Client: This rhodanese domain-containing protein from leotiomyceta mixes charged, polar loops with helices rich in hydrophobic side chains. How does a minibinder cover the greasy parts without stranding a charge away from water?

The target is: MPDQTTTSPSGFTSSPPPAKPANDHLLSALHPSAICRVVPHSWIDLISSTMEPEQPWHAAFPAPKTTEPASLTREQVLEKLRAGGIGREFILVDVRRNDYEGGTVRGSINLPAQSLFPTIPTLYQLFKGAGVRYIIWYCGSSRGRGTRAAGWFNDYIQEQGDEDMKSVILTGGIKGWANAGKDFVELMDGYVPEYWAQFRS

The starting binder is: NRQLFIAMLKLVRRYLEIRNGKSPDEDEDELFELLDDFEQDHQFTREERHQARRVIRILKNTGSVEPAFEYIDRLFNR

Predicted complex (target, then binder):
């Protein structure tokens, strides 16, 4: 047994005594402004000792000028896949890193958003040389990482004066795709039903 | 590992902030982005990353912080 003594009288021997749930008051105070008040005192001390402002992963890079890139619905992307042309007319880019699980839209490449920005000039040259007209970016829901990636790439396209290439998001991301039914699931690589089951409801 | 513990508590805190103001779909993307930020600073092992991702999954599957806190407590006080 790890230790009765180290955590026993004052701490987590068998978790907070008495046996009432440690986070009852946390449930009653579920507003964001109240979170620190309801977290147990010892955990608040730990959080306070590390409460430096967190820098988002993208702070090392310029903000995109394009903040609302164009989008395609999952139905529009499905039609593109059925017509063929991935790798030639369009490219699907899944920008997930830690959540890159459960499968991806068929034929996608995975380029994590956290390492994407410095590679954009090279990606542009490769896609342009291949004749690609659409680069379709997505993450879990396409509201954070996917939007930023699409915006960055659109900024570069515009800097090049390119009027043919489009940088767009897949609305709803992979989560929307995996939950959209048989026609969409059939067009996934590496689909894992158990992974998506944990998010249903 | 103190850094992993703090990361997990910040994930729970962020979940509550997002749930009160945003849809569940946005919760998932923001939590994984926050975990990515922690990894840039702290070099978690593969097992530690698995454990942090499990906190996110517990939050999403249950919609409740209680099971996530119980998981965290078991990890750090067994």
């Amino acid at each position: 047994m790890p230790d009765q003594t180290t955590t026993s009288p004052s701490g987590f021997t068998s978790s907070p005594p008495p046996a009432k749930p440690a986070n009852d008051h946390l449930l009653s105070a579920l507003h964001p402004s109240a979170i620190c008040r309801v977290v147990p005192h010892s955990w608040i001390d730990l959080i306070s000792s590390t409460m430096e402002p967190e820098q988002p992963w993208h702070a090392a890079f310029p903000a995109p000028k394009t903040t609302e890139p164009a989008s395609l619905t999952r139905e529009q992307v499905l039609e593109k896949l059925r017509a063929g042309g991935i790798g030639r007319e369009f490219i699907l880019v899944d920008v997930r890193r830690n959540d890159y699980e459960g499968g991806t839209v068929r034929g996608s490449i995975n380029l994590p958003a956290q390492s994407l920005f410095p590679t954009i000039p090279t990606l542009y040259q490769l896609f342009k040389g291949a004749g690609v007209r659409y680069i379709i970016w997505y993450c879990g829901s396409s509201r954070g990482r996917g939007t930023r990636a699409a915006g960055w790439f659109n900024d570069y396209i515009q800097e090049q004066g390119d009027e043919d290439m489009k940088s767009v998001i897949l609305t709803g991301g992979i989560k929307g795709w995996a939950n959209a039914g048989k026609d969409f699931v059939e067009l996934m690589d590496g689909y894992v039903p158990e992974y998506w089951a944990q998010f249903r409801s | 590992n103190r850094q992993l513990f703090i990361a997990m508590l910040k994930l729970v805190r962020r979940y509550l902030e997002i749930r009160n103001g945003k849809s569940p779909d946005e919760d998932e993307d923001e939590l994984f982005e926050l975990l990515d930020d922690f990894e840039q600073d702290h070099q978690f092992t593969r097992e530690e990353r698995h454990q942090a991702r499990r906190v996110i999954r517990i939050l999403k599957n249950t919609g409740s912080v209680e099971p996530a806190f119980e998981y965290i407590d078991r990890l750090f006080n067994r």

Consultant: That depends on the chemistry and reach of each side chain. All structures and binding effects here are computed, with no experimental measurement behind them. The starting binder, which has no reliable placement on the target, is the current lead, and each mutant is built on and compared with whichever design leads at the time.

Client: What does aspartate 36 to lysine do, in the binder's second helix?

Consultant: The predicted effect is negative, so aspartate stays. The replacement reverses a charge and lengthens the side chain, but neither version docks convincingly enough for contacts to explain it.

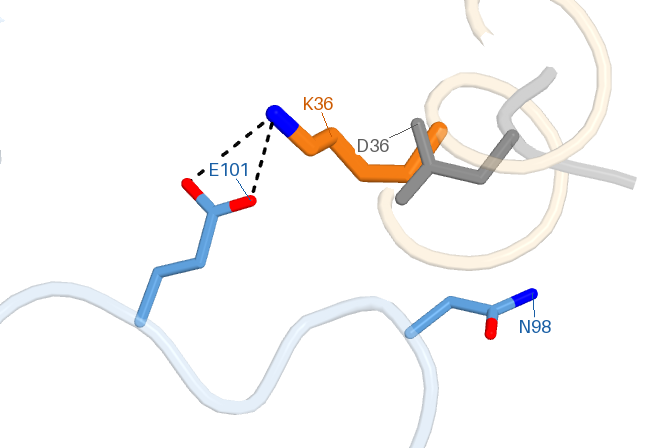
Binder aspartate 36 to lysine, with the old side chain gray, the new one orange, and target Asn98 and Glu101 blue. The close-ups each come from a single predicted structure, whose polar contacts are dashed; the text follows the consensus of the predictions, so the two can differ.

Client: And arginine 53 to tyrosine with arginine 57 to asparagine, in the third helix?

Consultant: Also negative, and the current lead stands. The helix gives up two positive charges, but with the binding geometry still uncertain, neither can be tied to a target partner.

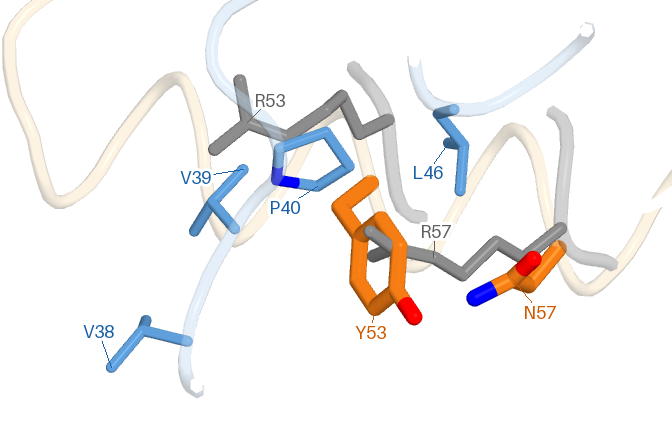
Binder arginine 53 to tyrosine and arginine 57 to asparagine, with target Val38, Val39, Pro40 and Leu46.

Client: What about arginine 19 to glutamate, aspartate 29 to alanine and lysine 60 to glutamine?

Consultant: The prediction is negative, so none is kept. Charges change in a loop, the second helix and the third at once, with no dependable interface to show which matters.

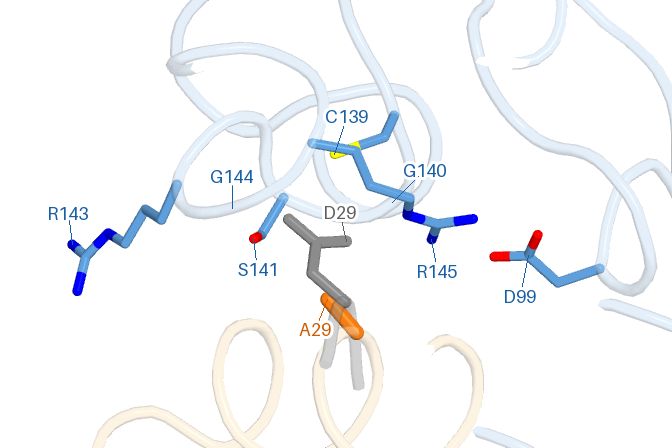
Binder aspartate 29 to alanine, with target Cys139, Arg143 and Arg145.

Client: Aspartate 29 to glutamate with glutamate 33 to tryptophan?

Consultant: This pair has a negative predicted effect and is dropped. One second-helix acid grows longer while another, a turn away, becomes a bulky aromatic. The docking remains unresolved, as does the cause.

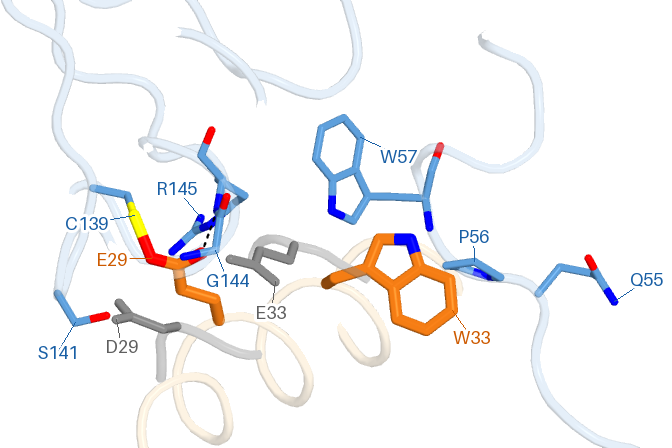
Binder aspartate 29 to glutamate and glutamate 33 to tryptophan, with target Trp57, Cys139 and Arg145.

Client: How about aspartate 27 to isoleucine with aspartate 29 to glutamate?

Consultant: The predicted effect is positive, and this mutant becomes the current lead. It has a well-defined pose, with binder Glu29 resting against target Cys139 and forming a salt bridge to target Arg145. The binder's Ile27 has no consistent target partner. Glutamate's extra methylene may supply useful reach, but the same replacement does not help alongside tryptophan at 33, so the credit belongs to the pair.

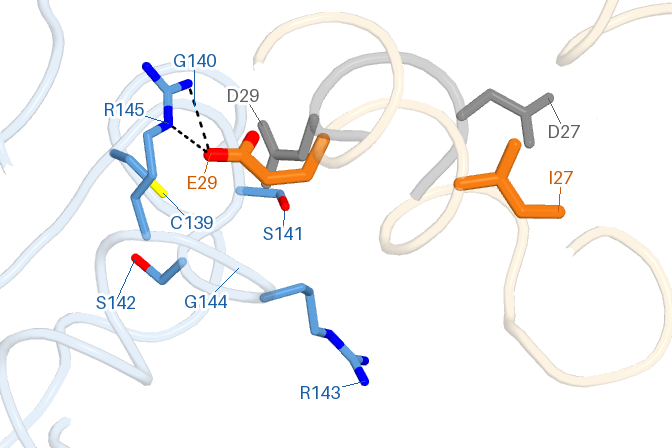
Binder aspartate 29 to glutamate and aspartate 27 to isoleucine, with the target stretch from Cys139 to Arg145.

Client: What does arginine 57 to asparagine do alone?

Consultant: It comes out positive and joins the current lead. Binder Arg57 lies against target Gln198 and Phe199, hydrogen bonding to the former's backbone, whereas asparagine keeps just the Phe199 contact. The binder also shifts: its Leu9 leaves target Met51, and its Arg13 leaves target Ile47 and the Glu52 backbone. Those losses do not explain a gain, though a compact, neutral side chain may let this version settle more comfortably.

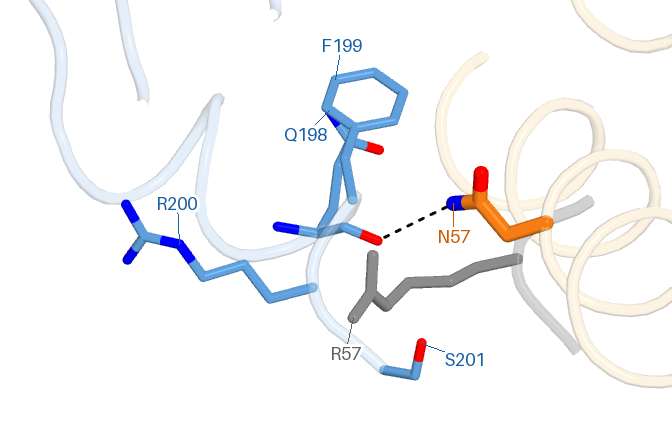
Binder arginine 57 to asparagine, with target Gln198 and Phe199.

Client: And arginine 13 to tryptophan, leucine 34 to glutamate and asparagine 77 to leucine?

Consultant: The predicted effect is strongly negative, and all are discarded. In the current lead, Arg13 in the first helix meets target Ile44, Leu34 grazes target Glu54, and loop residue Asn77 has no lasting contact. The mutant has no clear placement. An acid beside target Glu54 could be repelled, and tryptophan might crowd the interface, but neither is isolated.

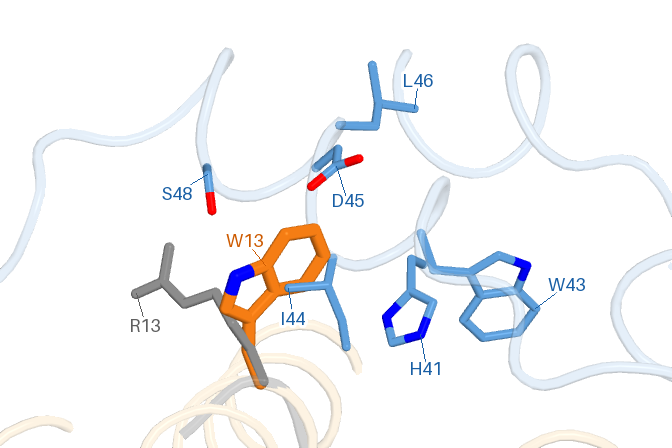
Binder arginine 13 to tryptophan, with target His41, Trp43 and Ile44.

Client: Leucine 9 to isoleucine with phenylalanine 76 to aspartate?

Consultant: Sharply negative, leaving the current lead in place. Binder Leu9 nestles against target Trp43 and Ile47, while binder Phe76, in the fourth helix, makes no regular target contact. Docking becomes uncertain, perhaps because beta branching alters the fit or a charge disturbs the binder's own packing.

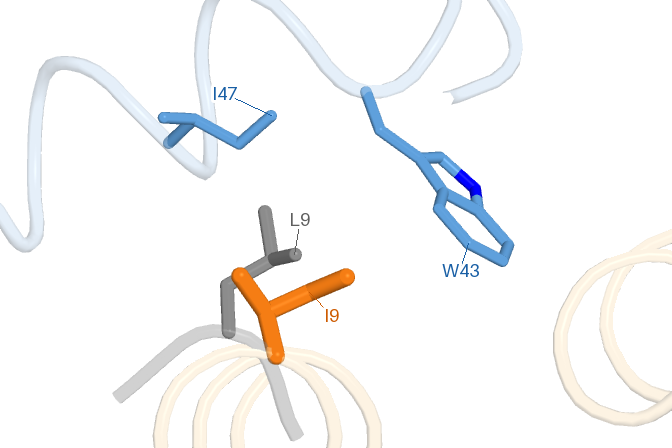
Binder leucine 9 to isoleucine, with target Trp43 and Ile47.

Client: What happens with glutamine 3 to leucine and glutamine 40 to tryptophan?

Consultant: A large negative effect is predicted, so both glutamines stay. Binder Gln3 has no settled partner, but Gln40 leans on and hydrogen bonds to target Arg97. Tryptophan lacks glutamine's accepting oxygen, which may be part of why this mutant finds no definite pose.

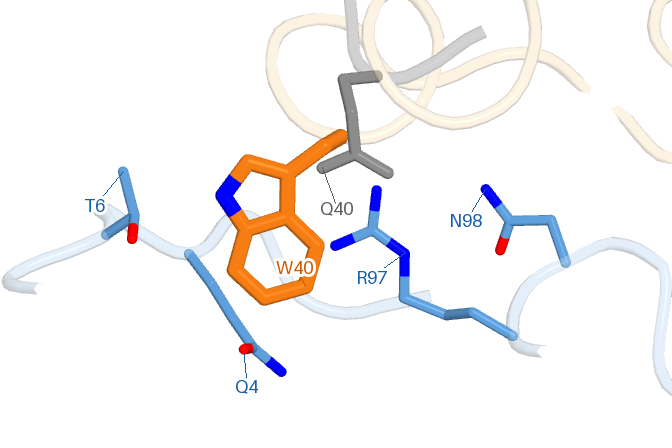
Binder glutamine 40 to tryptophan, with target Arg97 and Asn98.

Client: Valine 12 to methionine, glutamate 33 to threonine and phenylalanine 69 to leucine?

Consultant: Again strongly negative, with nothing retained. Binder Val12 only brushes target Ile44. Binder Glu33 hydrogen bonds to target Trp57 and lies against Arg145, while binder Phe69 covers target Pro40 and Trp43. Losing the long acid or the aromatic ring could account for the mutant's uncertain docking.

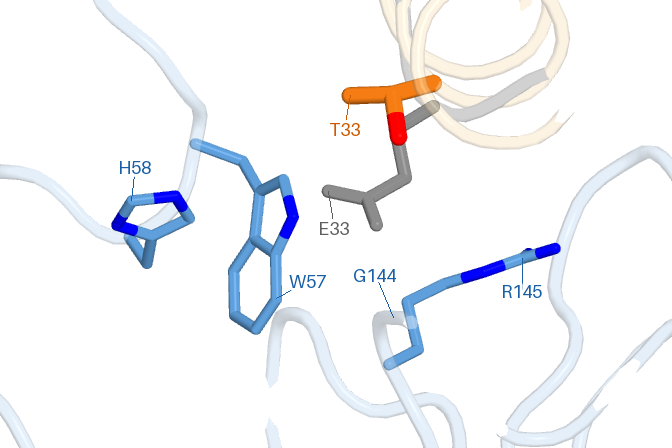
Binder glutamate 33 to threonine, with target Trp57 and Arg145.

Client: What about asparagine 61 to glutamine?

Consultant: The predicted effect is essentially neutral, and asparagine stays. This third-helix residue hydrogen bonds to target Ser201, whereas glutamine simply rests against it. That particular hydrogen bond seems to matter little.

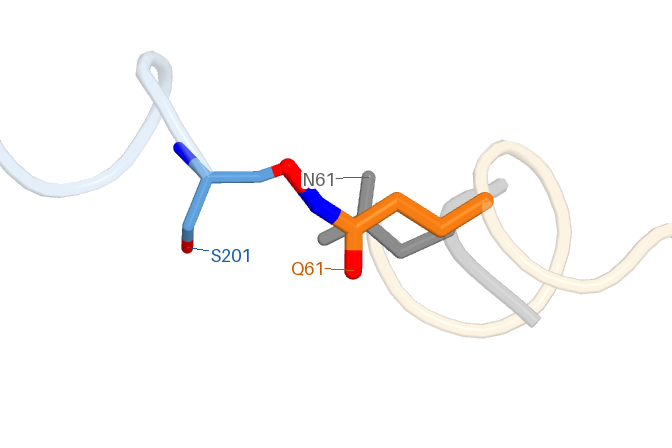
Binder asparagine 61 to glutamine, with target Ser201.

Client: And leucine 9 to alanine, leucine 16 to phenylalanine and glutamate 33 to serine?

Consultant: The effect is predicted to be negative, so the mutant is set aside. In a shifted pose, binder Ala9 keeps target Trp43 but loses Ile47, and binder position 16 trades target His41 for Leu26 and Leu27. Binder Ser33 only skims target Trp57 and Arg145, without glutamate's hydrogen bond. Binder Arg13 regains its bond to the target's Glu52 backbone, but the shortened side chains plausibly cost more than the new contacts return.

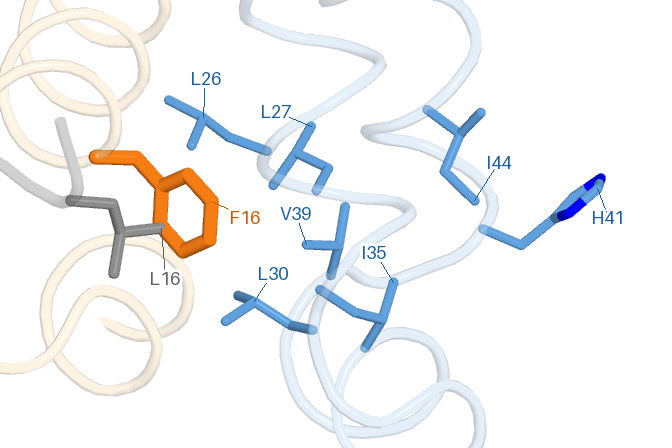
Binder leucine 16 to phenylalanine, with target Leu26, Leu27 and His41.

Client: Glutamate 28 to aspartate with glutamate 66 to aspartate?

Consultant: The prediction is heavily negative, and both glutamates remain. Binder Glu28 forms a salt bridge with target Lys175, while binder Glu66 hardly reaches target Val38. The mutant keeps its charges yet loses its defined placement, suggesting that reach matters, or that aspartate's lower helix propensity does.

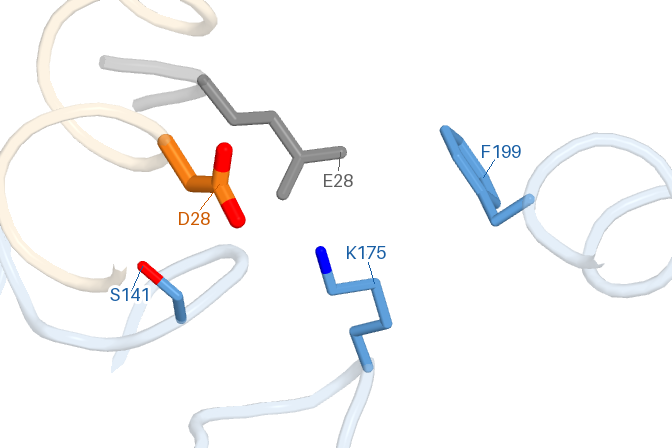
Binder glutamate 28 to aspartate, with target Ser141, Lys175 and Phe199.

Client: How does phenylalanine 76 to leucine fare?

Consultant: Its predicted effect is strongly negative, so phenylalanine stays. Binder Phe76 has no persistent target contact, yet with leucine the docking becomes unreliable. The interface offers no explanation; the ring may support the binder's own fold.

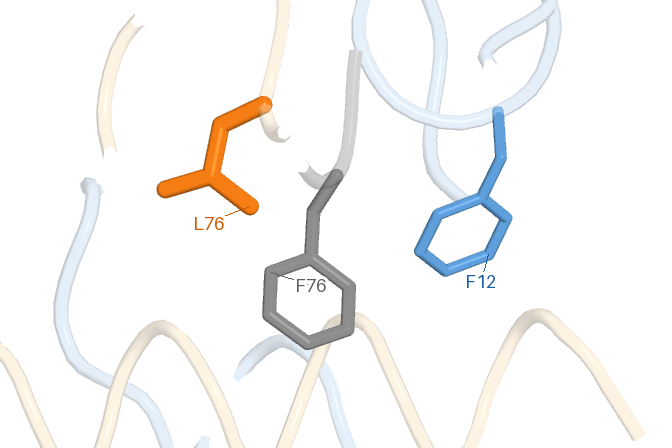
Binder phenylalanine 76 to leucine, with target Phe12.

Client: Phenylalanine 32 to tyrosine with aspartate 36 to leucine?

Consultant: Very negative, and the current lead holds. Binder Phe32 sits against target Asp99 and Phe199. Binder Asp36, despite the nearby charge of target Asp99, forms a salt bridge with target Arg97 and hydrogen bonds to Asn98 and Gln114. Leucine can make none of those bonds, a plausible reason the pose is lost, although tyrosine may contribute.

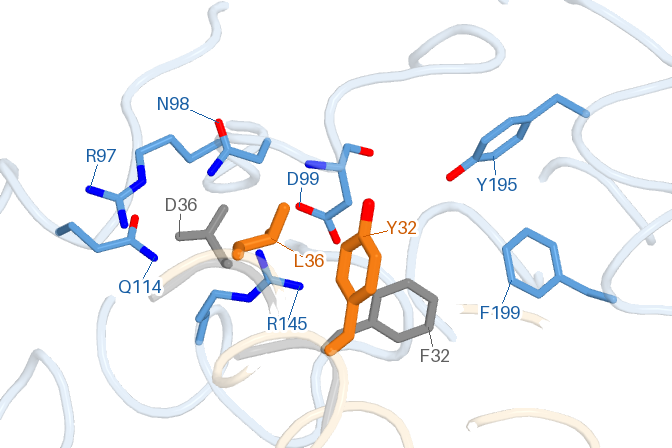
Binder aspartate 36 to leucine and phenylalanine 32 to tyrosine, with target Arg97, Asn98, Asp99, Gln114 and Phe199.

Client: What of arginine 2 to methionine, arginine 13 to alanine and glutamate 33 to tyrosine?

Consultant: Together they have a large negative predicted effect and are not kept. Binder Arg2 scarcely meets target Asp24, so likelier costs are trimming binder Arg13 away from target Ile44 and putting a ring where binder Glu33 meets target Trp57 and Arg145. No trustworthy pose remains to tell these apart.

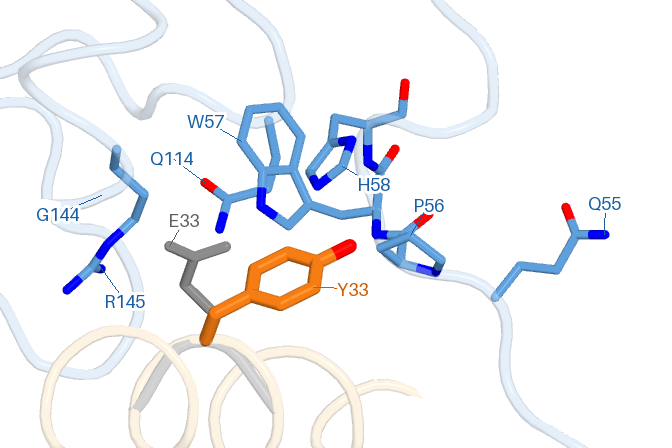
Binder glutamate 33 to tyrosine, with target Trp57, His58 and Arg145.

Client: Glutamate 39 to serine with phenylalanine 69 to isoleucine?

Consultant: The predicted effect is steeply negative, so neither carries forward. Binder Glu39 lies along target Asn98, and binder Phe69 against target Pro40 and Trp43. Serine has less reach and isoleucine no flat aromatic face, and either could leave the binder without its clear placement.

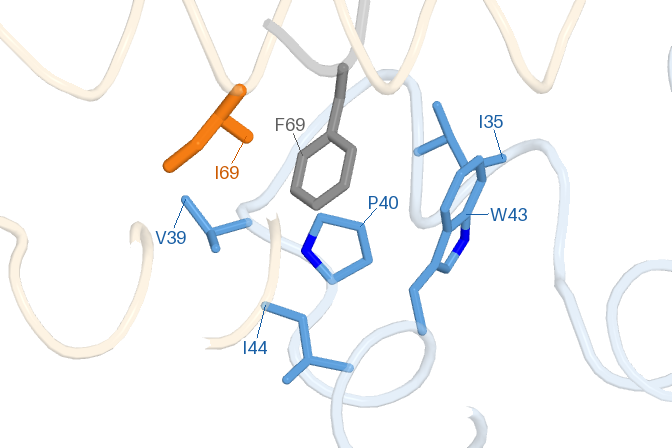
Binder phenylalanine 69 to isoleucine, with target Pro40 and Trp43.

Client: And phenylalanine 32 to isoleucine, aspartate 41 to arginine and arginine 53 to tyrosine?

Consultant: The predicted effect is strongly positive, making this the current lead. Binder Ile32 keeps target Asp99 but releases Phe199. Binder Tyr53 now lies against that ring, giving up arginine's salt bridge to target Glu101 and hydrogen bond to the Asn98 backbone. Binder position 41, previously without a steady partner, brushes target Met1 and Glu54.

As the pose shifts, binder Arg49 meets target Asn98, and binder His50 contacts and hydrogen bonds to target Glu101. Binder Leu9 and Lys10 lose their packing on target Trp43 and Glu54, respectively. Tyrosine appears to take over the aromatic contact while its neighbors serve the polar partners, but no replacement can be credited alone.

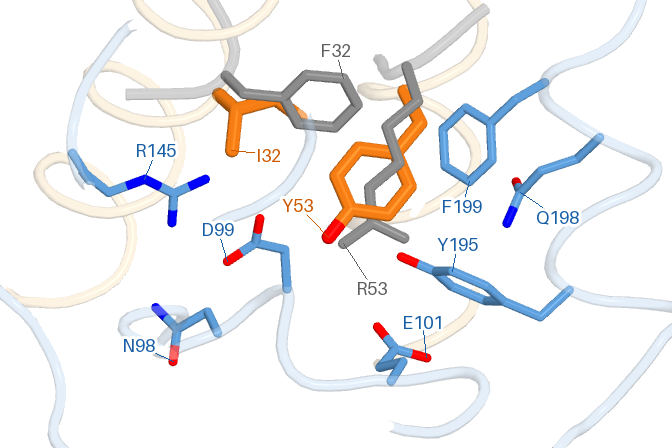
Binder arginine 53 to tyrosine and phenylalanine 32 to isoleucine, with target Asn98, Asp99, Glu101 and Phe199.

Client: Which design ranks highest overall?

Consultant: That one, with predicted binding far better than the start's and a confidently modelled interface. It carries Ile27, Glu29, Ile32, Arg41, Tyr53 and Asn57.

Its sequence is: NRQLFIAMLKLVRRYLEIRNGKSPDEIEEELIELLDDFEQRHQFTREERHQAYRVINILKNTGSVEPAFEYIDRLFNR

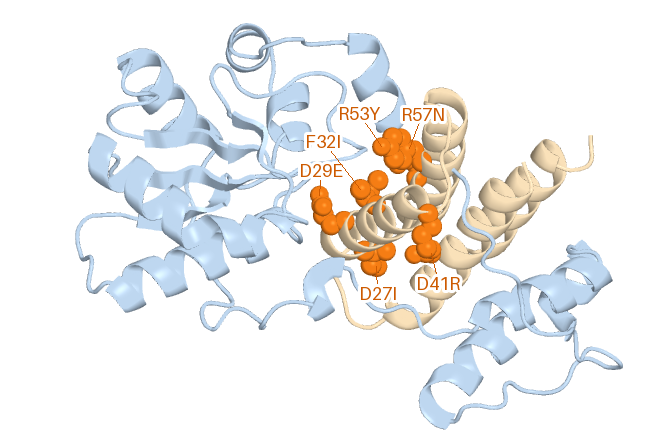
The whole final complex, with the target pale blue, the binder pale orange, and side chains that differ from the start as orange spheres.

Client: So what does this target want from a binder?

Consultant: The predictions favor an acidic second helix facing the target's basic residues. Binder Asp25 and Glu28 pair with target Lys175, binder Glu26 with target Arg143, and binder Glu29 with target Arg145 and the backbone of Gly140 and Ser141. Binder Glu33 hydrogen bonds to target Trp57, while binder Asp36 engages target Arg97, Asn98 and Gln114.

They also favor hydrophobic side chains at binder Phe5, Leu9, Phe69 and Ile72, over the target patch of Trp43, Leu46 and Ile47, with binder Arg13 bonding to the target backbone from Thr50 to Glu52. On the third helix, Arg46, Arg49 and His50 complement target Glu101, while aromatic Tyr53 and compact Asn57 meet target Phe199.

They disfavor losing the ring at binder position 76, even though it makes no steady target contact. More tentatively, since these replacements come in combinations, they argue against shortening or removing the binder's acids at 28, 33 and 36, putting tryptophan at 13 or 40, or making position 69 aliphatic.